Minibinder variants against a Paracoccaceae HPt domain-containing protein

A glycine leaves a low spot on one helix of the target, an HPt domain-containing protein from Paracoccaceae. Beside it lies a small patch of alanine and leucines, ringed by acidic side chains.

Target sequence: MNVMQHSDIIARKIAEIRPRFLAELSVRLDRFDVLRDQIDTVADPGPLLDELMQGAHRNSGLAATLGFHELGQLSHRAELAIRDHRATARPRPTSDLLDLIDDLLGEMALILQD

Starting 78-residue minibinder: MPELTPEERKEYRKFARGMRRELRQFLADLSEEEAIELYRKKRAFIQENRGVPPPITEAEIKRVVDELAAEVAAESSQ

In silico complex, binder last:
């Protein structure tokens, strides 16, 4: 049987998915920058943080598979840190949480600068 | 591609995000003709400065930026 091996099929699918992942990442980063800027000014940043958390979760799904290991780690850390913050009574994120979010956005930008 | 330390990667994150944000705002304000001219100038700058890697620390970033500015000025005066 003269067909592509499983490894060739997987590599081809990754090559098809990678550009789409990066296009979605670019749109998500633009949205994340808007959310991050709004956190500094709004009375209740909770819904903005919820949207960041949901987007960070989406980053995690394919990041490691596509070789973006640092993005995957930061996305997962940011998702969990936002969840833990939202479980408290405090509406304002700590400086540590904001730093983690800024690291995530920076990692997204670093990947996209190519 | 060399591996970055955590501190180096953190500085590159800040730089990449800052550059992207500035570029996005600047391009949002441009007409199509202005954007084409900016691309042409940027391409020429990159060709003249090809091979200079970004620095890792803020001091190294400042030093490289100052050196690139001097190199661009020297080439423009020729």
């Amino acid at each position: 049987m003269n067909v592509m091996q499983h490894s060739d099929i997987i590599a081809r699918k990754i090559a098809e998915i990678r550009p789409r992942f990066l296009a979605e990442l670019s749109v998500r980063l633009d949205r994340f920058d808007v959310l991050r800027d709004q956190i500094d000014t709004v009375a209740d940043p909770g819904p903005l943080l919820d949207e960041l958390m949901q987007g960070a979760h989406r980053n995690s799904g394919l990041a490691a598979t596509l070789g973006f290991h640092e993005l995957g780690q930061l996305s997962h850390r940011a998702e969990l840190a936002i969840r833990d913050h939202r479980a408290t009574a405090r509406p304002r994120p700590t400086s540590d949480l904001l730093d983690l979010i800024d690291d995530l956005l920076g990692e997204m930008a670093l990947i996209l600068q190519d | 591609m060399p591996e970055l330390t955590p501190e180096e990667r953190k500085e590159y994150r800040k730089f990449a995000r800052g550059m992207r944000r500035e570029l996005r705002q600047f391009l949002a304000d441009l007409s199509e003709e202005e954007a084409i001219e900016l691309y042409r100038k940027k391409r020429a700058f990159i060709q003249e400065n090809r091979g200079v890697p970004p620095p890792i620390t803020e001091a190294e970033i400042k030093r490289v930026v100052d050196e690139l500015a001097a190199e661009v000025a020297a080439e423009s005066s020729q």

The binder's first helix lies across this glycine, Gly106, presenting basic side chains to the acidic rim and Tyr12 and Ala16 to the nonpolar patch. All structures and mutation effects here come from computational prediction, and none is measured. Each variant is compared with its parent sequence, the best design so far.

Variant 1. E58L replaces a glutamate in binder helix 3 that has no steady target contact. Predicted recognition of the target is better, and the mutation is kept. Leu58 makes no steady contact either. The pose shifts, but the contacts do not explain the gain.

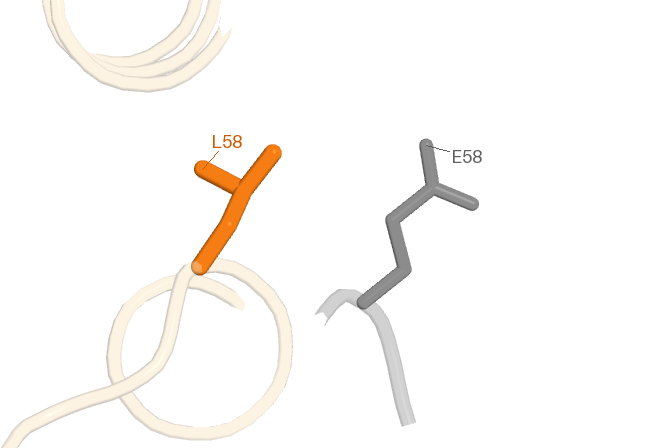
E58L, with the old binder laid onto the new pose, the old side chain gray and the new orange; target residues, blue elsewhere, are too distant to appear. Each close-up shows one of several predicted models, with close polar atoms joined by dashes; some don't hold up in repeat predictions, and the text doesn't count them.

Variant 2. R17Y and R20L replace helix 1 arginines that form salt bridges, the first with target Asp33 and Asp102, the second with Asp30. With both, predicted affinity falls sharply. No reliable pose emerges, plausibly because neutral side chains leave those carboxylates unpaired.

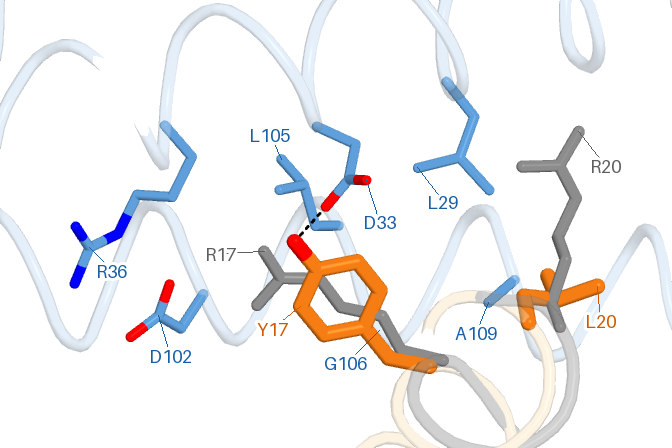
R17Y and R20L near target Leu29, Asp33 and Asp102.

Variant 3. M1F, K10M and R13I alter a loop methionine grazing target Leu110, a lysine paired with Asp103, and an arginine bridging Glu70 and Glu107. The variant is expected to fall far short of the parent sequence in binding. Its placement is uncertain, and lost charge pairing is a likely cause.

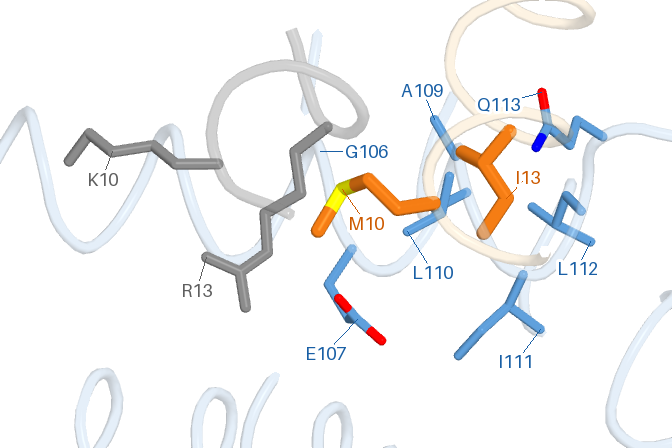
R13I and K10M overlaid on the earlier pose, near target Gly106, Glu107 and Leu110.

Variant 4. R17F alone replaces the arginine that pairs with target Asp33 and Asp102 and lies against Leu105 and Gly106. Modelled recognition is much poorer, with no dependable pose. A phenyl ring offers the aspartates no hydrogen bond and may fit this spot badly.

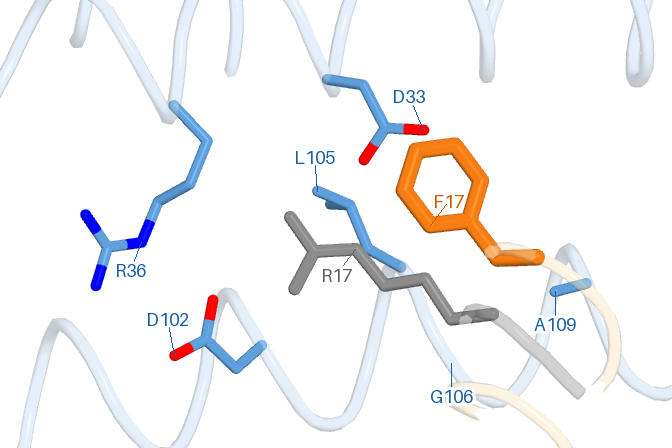
R17F overlaid on the earlier pose, near target Asp33, Asp102 and Leu105.

Variant 5. R9H, A16I and R17K change an arginine paired with target Glu107, an alanine resting on Ala109 and Leu110, and the arginine reaching Asp33 and Asp102. Computed affinity drops steeply, and the pose is unresolved. Crowding at binder position 16 or shorter reach at 9 and 17 could be responsible.

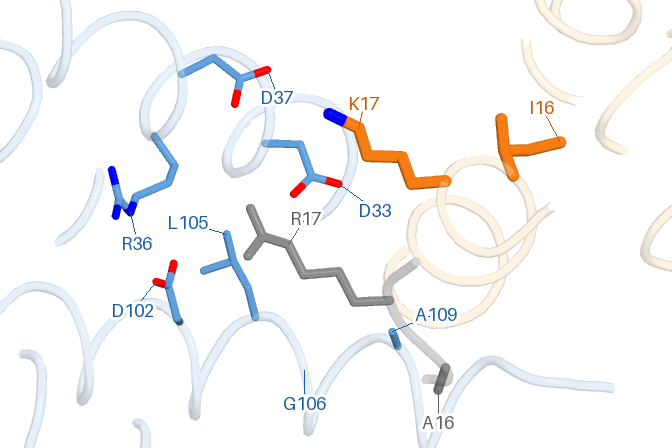
R17K and A16I overlaid on the earlier pose, near target Asp33, Asp102 and Ala109.

Variant 6. R9L, R17H and R20L replace arginines that together engage target Glu107, Asp33, Asp102 and Asp30. Expected binding trails the parent sequence by a wide margin. The binder finds no clear placement, perhaps from losing so much positive charge, though the individual effects cannot be separated.

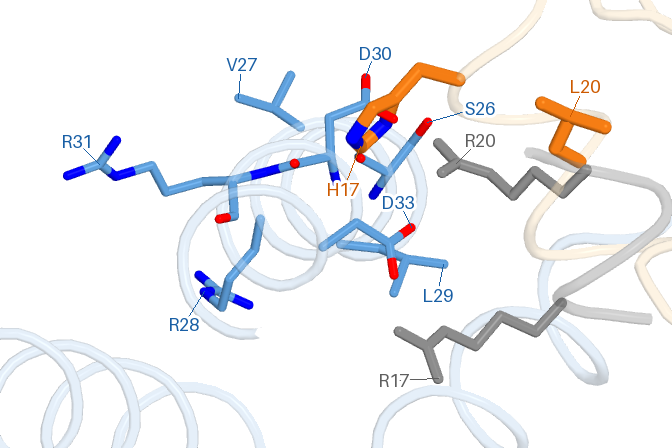
R17H and R20L overlaid on the earlier pose, near target Ser26, Asp30 and Asp33.

Variant 7. R9L and R13F change both arginines paired with target Glu107; binder Arg13 also reaches target Glu70. Predicted recognition is far poorer, without a trustworthy pose. Nonpolar side chains probably suit these glutamates badly.

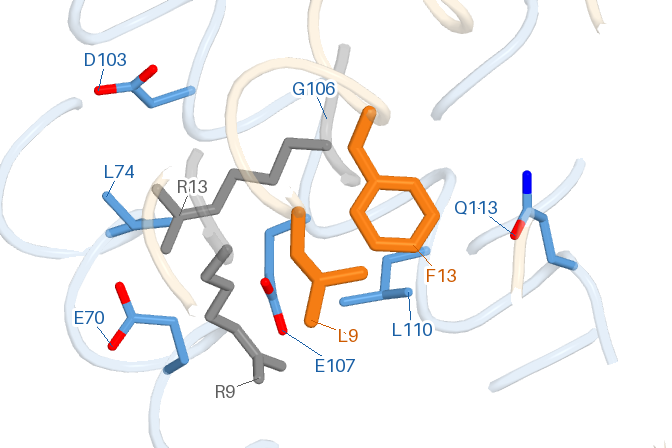
R13F and R9L near target Glu70, Glu107 and Leu110.

Variant 8. R17H and R24K replace the arginine bridging target Asp33 and Asp102 and another paired with Asp30. Predicted affinity rises, and both mutations join the parent sequence. His17 hydrogen-bonds to target Asp33 and nestles against Leu105, Gly106 and Ala109, while Lys24 retains the Asp30 salt bridge. Binder Arg21 loses its bridge to Asp33. A compact polar ring may suit the low spot, although neither mutation is tested alone.

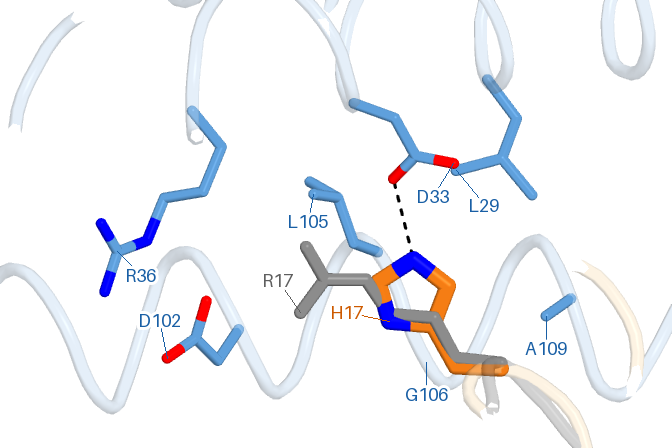
R17H near target Asp33, Leu105, Gly106 and Ala109.

Variant 9. A16Y and K42Q change the alanine against target Ala109 and Leu110 and a helix 2 lysine brushing Gln113. The variant is expected to bind far less well than the parent sequence. No pose is convincing. Tyrosine may be too large to fit between the helices, but K42Q could contribute too.

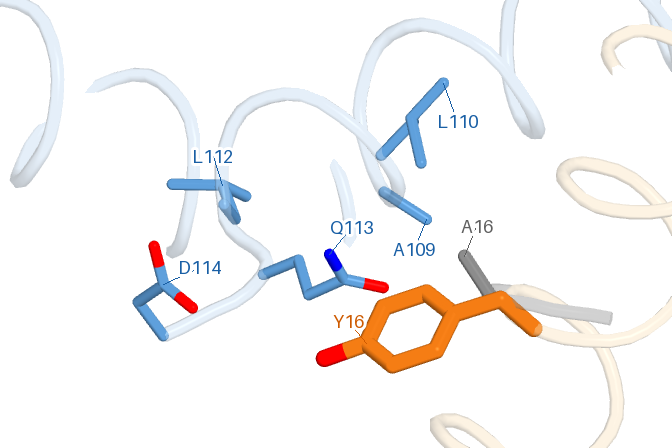
A16Y near target Ala109, Leu110 and Gln113.

Variant 10. R20L replaces an arginine that hydrogen-bonds to the side chain and backbone of target Ser26, leans on Leu29 and pairs with Asp30. Computed recognition is much poorer, and the placement is uncertain. Leucine can make none of these polar links, which may also be enough to explain variants 2 and 6.

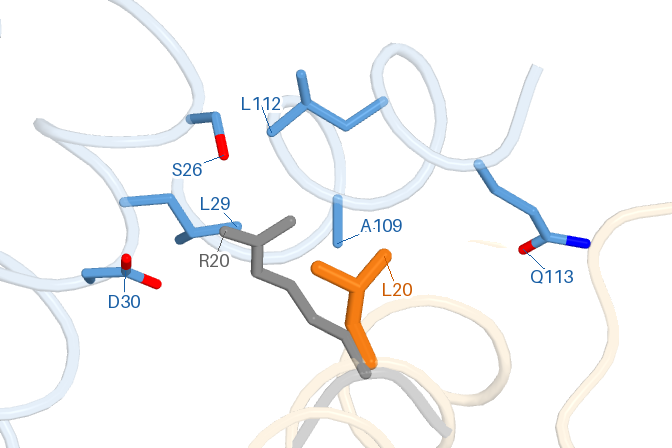
R20L near target Ser26, Leu29 and Asp30.

Variant 11. R9Q, R13H and I46W alter the two arginines at target Glu107 and a helix 2 isoleucine touching Gln113. Modelled affinity falls heavily, leaving no reliable pose. Glutamine and histidine are polar but shorter and mostly neutral, so charge or reach may matter here; tryptophan's bulk is another possible cause.

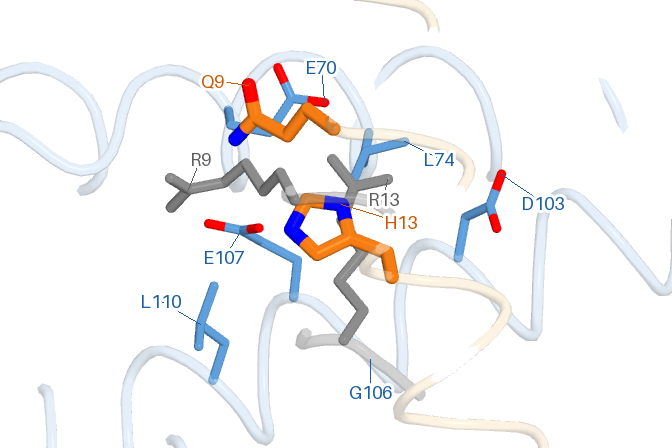
R13H and R9Q near target Glu70, Asp103 and Glu107.

Variant 12. A16L, R20K and R21M change the alanine on target Ala109 and Leu110, the arginine at Ser26 and Asp30, and an arginine paired with Asp37. The variant is expected to fall well short of the parent sequence. With the pose unresolved, added bulk and lost polar links both remain plausible reasons.

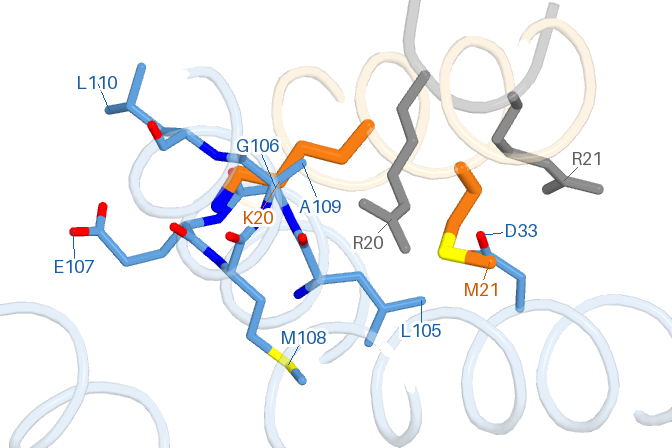
R20K and R21M overlaid on the earlier pose, near target Asp33, Leu105 and Ala109.

Variant 13. A16L alone enlarges the side chain facing target Ala109 and Leu110. Predicted recognition is far poorer. Leu16 touches target Leu110 and Gln113 but not Ala109, while binder His17 loses contact with target Gly106, and binder Arg9 with target Leu110. New salt bridges from binder Lys10 and Arg13 do not compensate. Leucine probably props the helix away from its close fit.

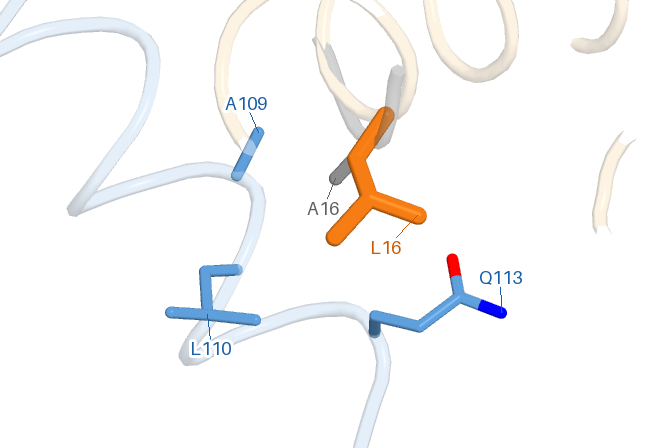
A16L near target Ala109, Leu110 and Gln113.

Variant 14. K10N, R13E and R20I replace the partners of target Asp103, of Glu70 and Glu107, and of Ser26 and Asp30. Computed affinity plunges, and no clear pose remains. Besides the lost salt bridges, binder Glu13 likely repels the target's glutamates.

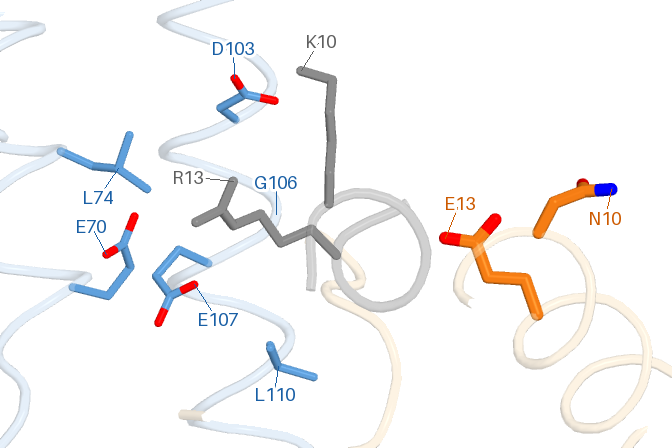
R13E and K10N overlaid on the earlier pose, near target Glu70, Asp103 and Glu107.

Variant 15. H17Y, R21F and I46Y change residues that contact target Asp33, Asp37 and Gln113, respectively. Expected binding is far below that of the parent sequence. The placement is uncertain; large aromatic rings may crowd the interface while displacing polar contacts.

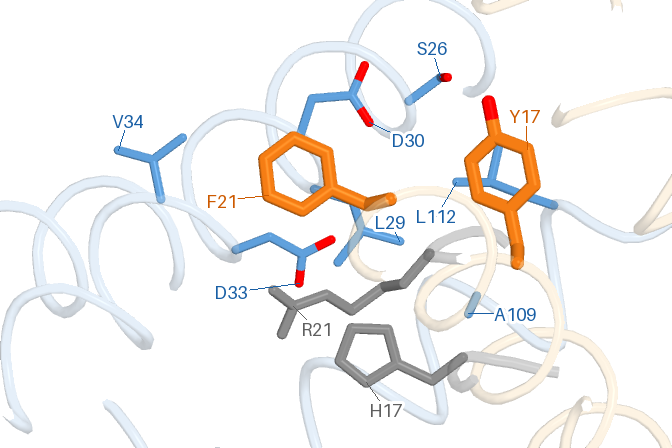
H17Y and R21F overlaid on the earlier pose, near target Leu29, Asp30 and Asp33.

Variant 16. R20K and R21L replace the arginine at target Ser26 and Asp30 and its neighbour paired with Asp37. Modelled recognition is much poorer, with no dependable pose. Lysine keeps the charge but may not reproduce arginine's hydrogen bonds, and leucine cannot pair with an aspartate.

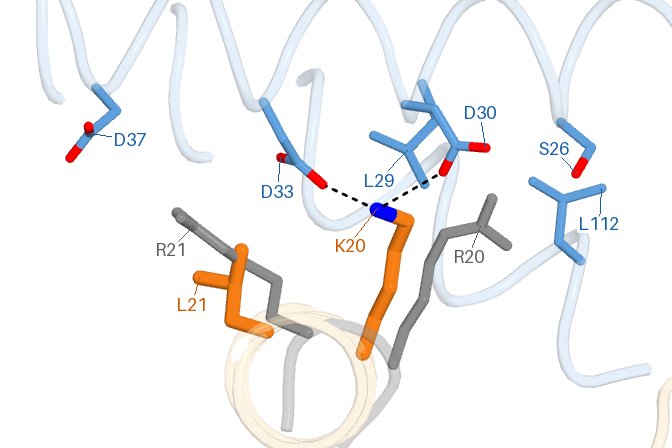
R20K and R21L near target Ser26, Asp30 and Asp37.

Variant 17. E11G, I36A and I46V shorten two side chains with no steady target contact and the isoleucine against target Gln113. Predicted affinity rises greatly, and all three are carried forward. Val46 still touches target Gln113, while Gly11 and Ala36 remain without steady contacts. Binder Arg9, Ala16 and Arg43 gain packing against target Glu70, Gln113 and Asp114, respectively. The binder may settle more closely, but no single mutation can be credited.

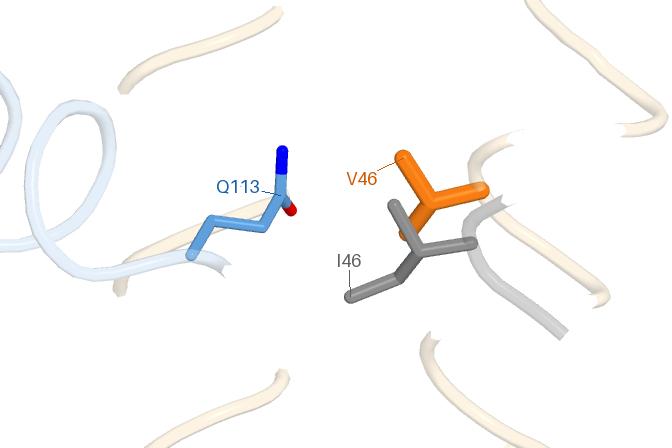
I46V beside target Gln113.

Variant 18. R9L, R43A and V72A change the arginine at target Glu70, Glu107 and Leu110, the arginine against Asp114, and a helix 3 valine without steady target contact. The variant is expected to lag far behind the parent sequence. Leu9 only grazes the target, Ala43 has no steady contact, and binder Ala16 and Val46 lose their packing against target Gln113. The loss of either arginine could loosen the interface.

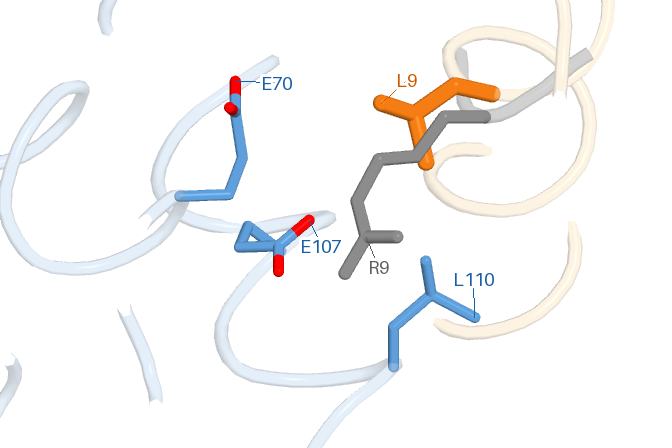
R9L near target Glu70, Glu107 and Leu110.

Variant 19. K42A trims a lysine that lightly contacts target Gln113 and Asp114. Predicted recognition is much poorer. Ala42 still brushes target Gln113, but binder Ala16 no longer rests against it. These small changes hardly explain so large an effect; lost attraction to the target's acidic end is one possibility.

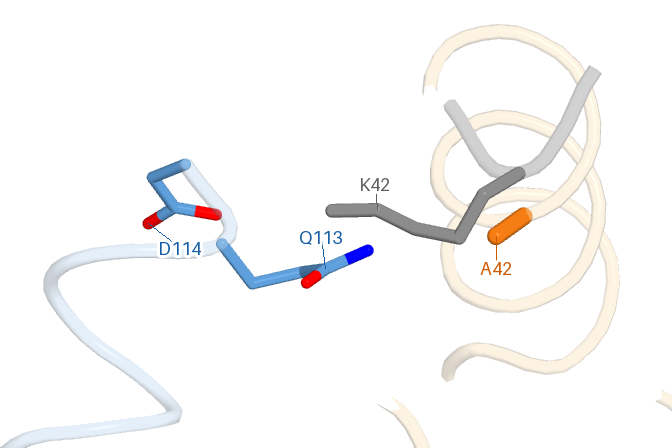
K42A near target Gln113 and Asp114.

The best design overall is variant 17, carrying E11G, R17H, R24K, I36A, I46V and E58L. It is predicted to bind far better than the starting design, with a confidently modelled interface.

Final sequence: MPELTPEERKGYRKFAHGMRRELKQFLADLSEEEAAELYRKKRAFVQENRGVPPPITLAEIKRVVDELAAEVAAESSQ

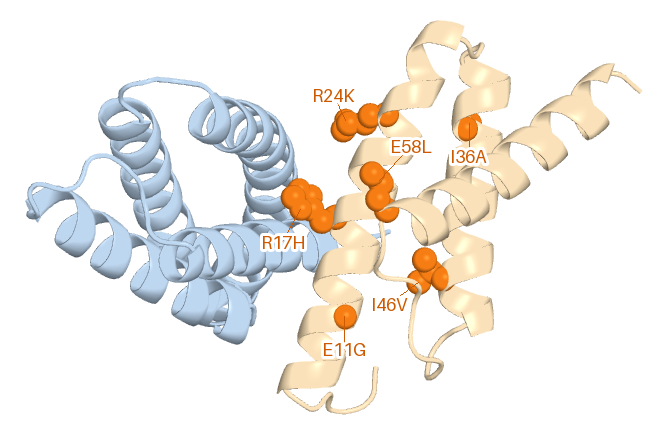
The final complex, with the target pale blue, the binder pale orange and side chains that differ from the start as orange spheres.

The predictions favor a basic first helix with a compact centre. At one end, binder Arg9, Lys10 and Arg13 engage the target's Glu70, Asp103 and Glu107 cluster. At the other, binder Arg20 holds target Ser26 and Asp30, with Arg21 and Lys24 supplying charge opposite target Asp37 and Asp30. Between them, binder Tyr12 rests on target Leu110, position 16 favors a small alanine, and position 17 suits a hydrogen-bond donor for target Asp33, histidine in the best design. Binder helix 2 supports the edge at target Gln113 and Asp114 through Lys42, Arg43 and Val46.

The predictions disfavor bulk at binder position 16, phenylalanine at 17, leucine at 20 and alanine at 42, each tested alone. Combinations that trade the first helix's salt bridges for nonpolar or acidic side chains also fare consistently poorly.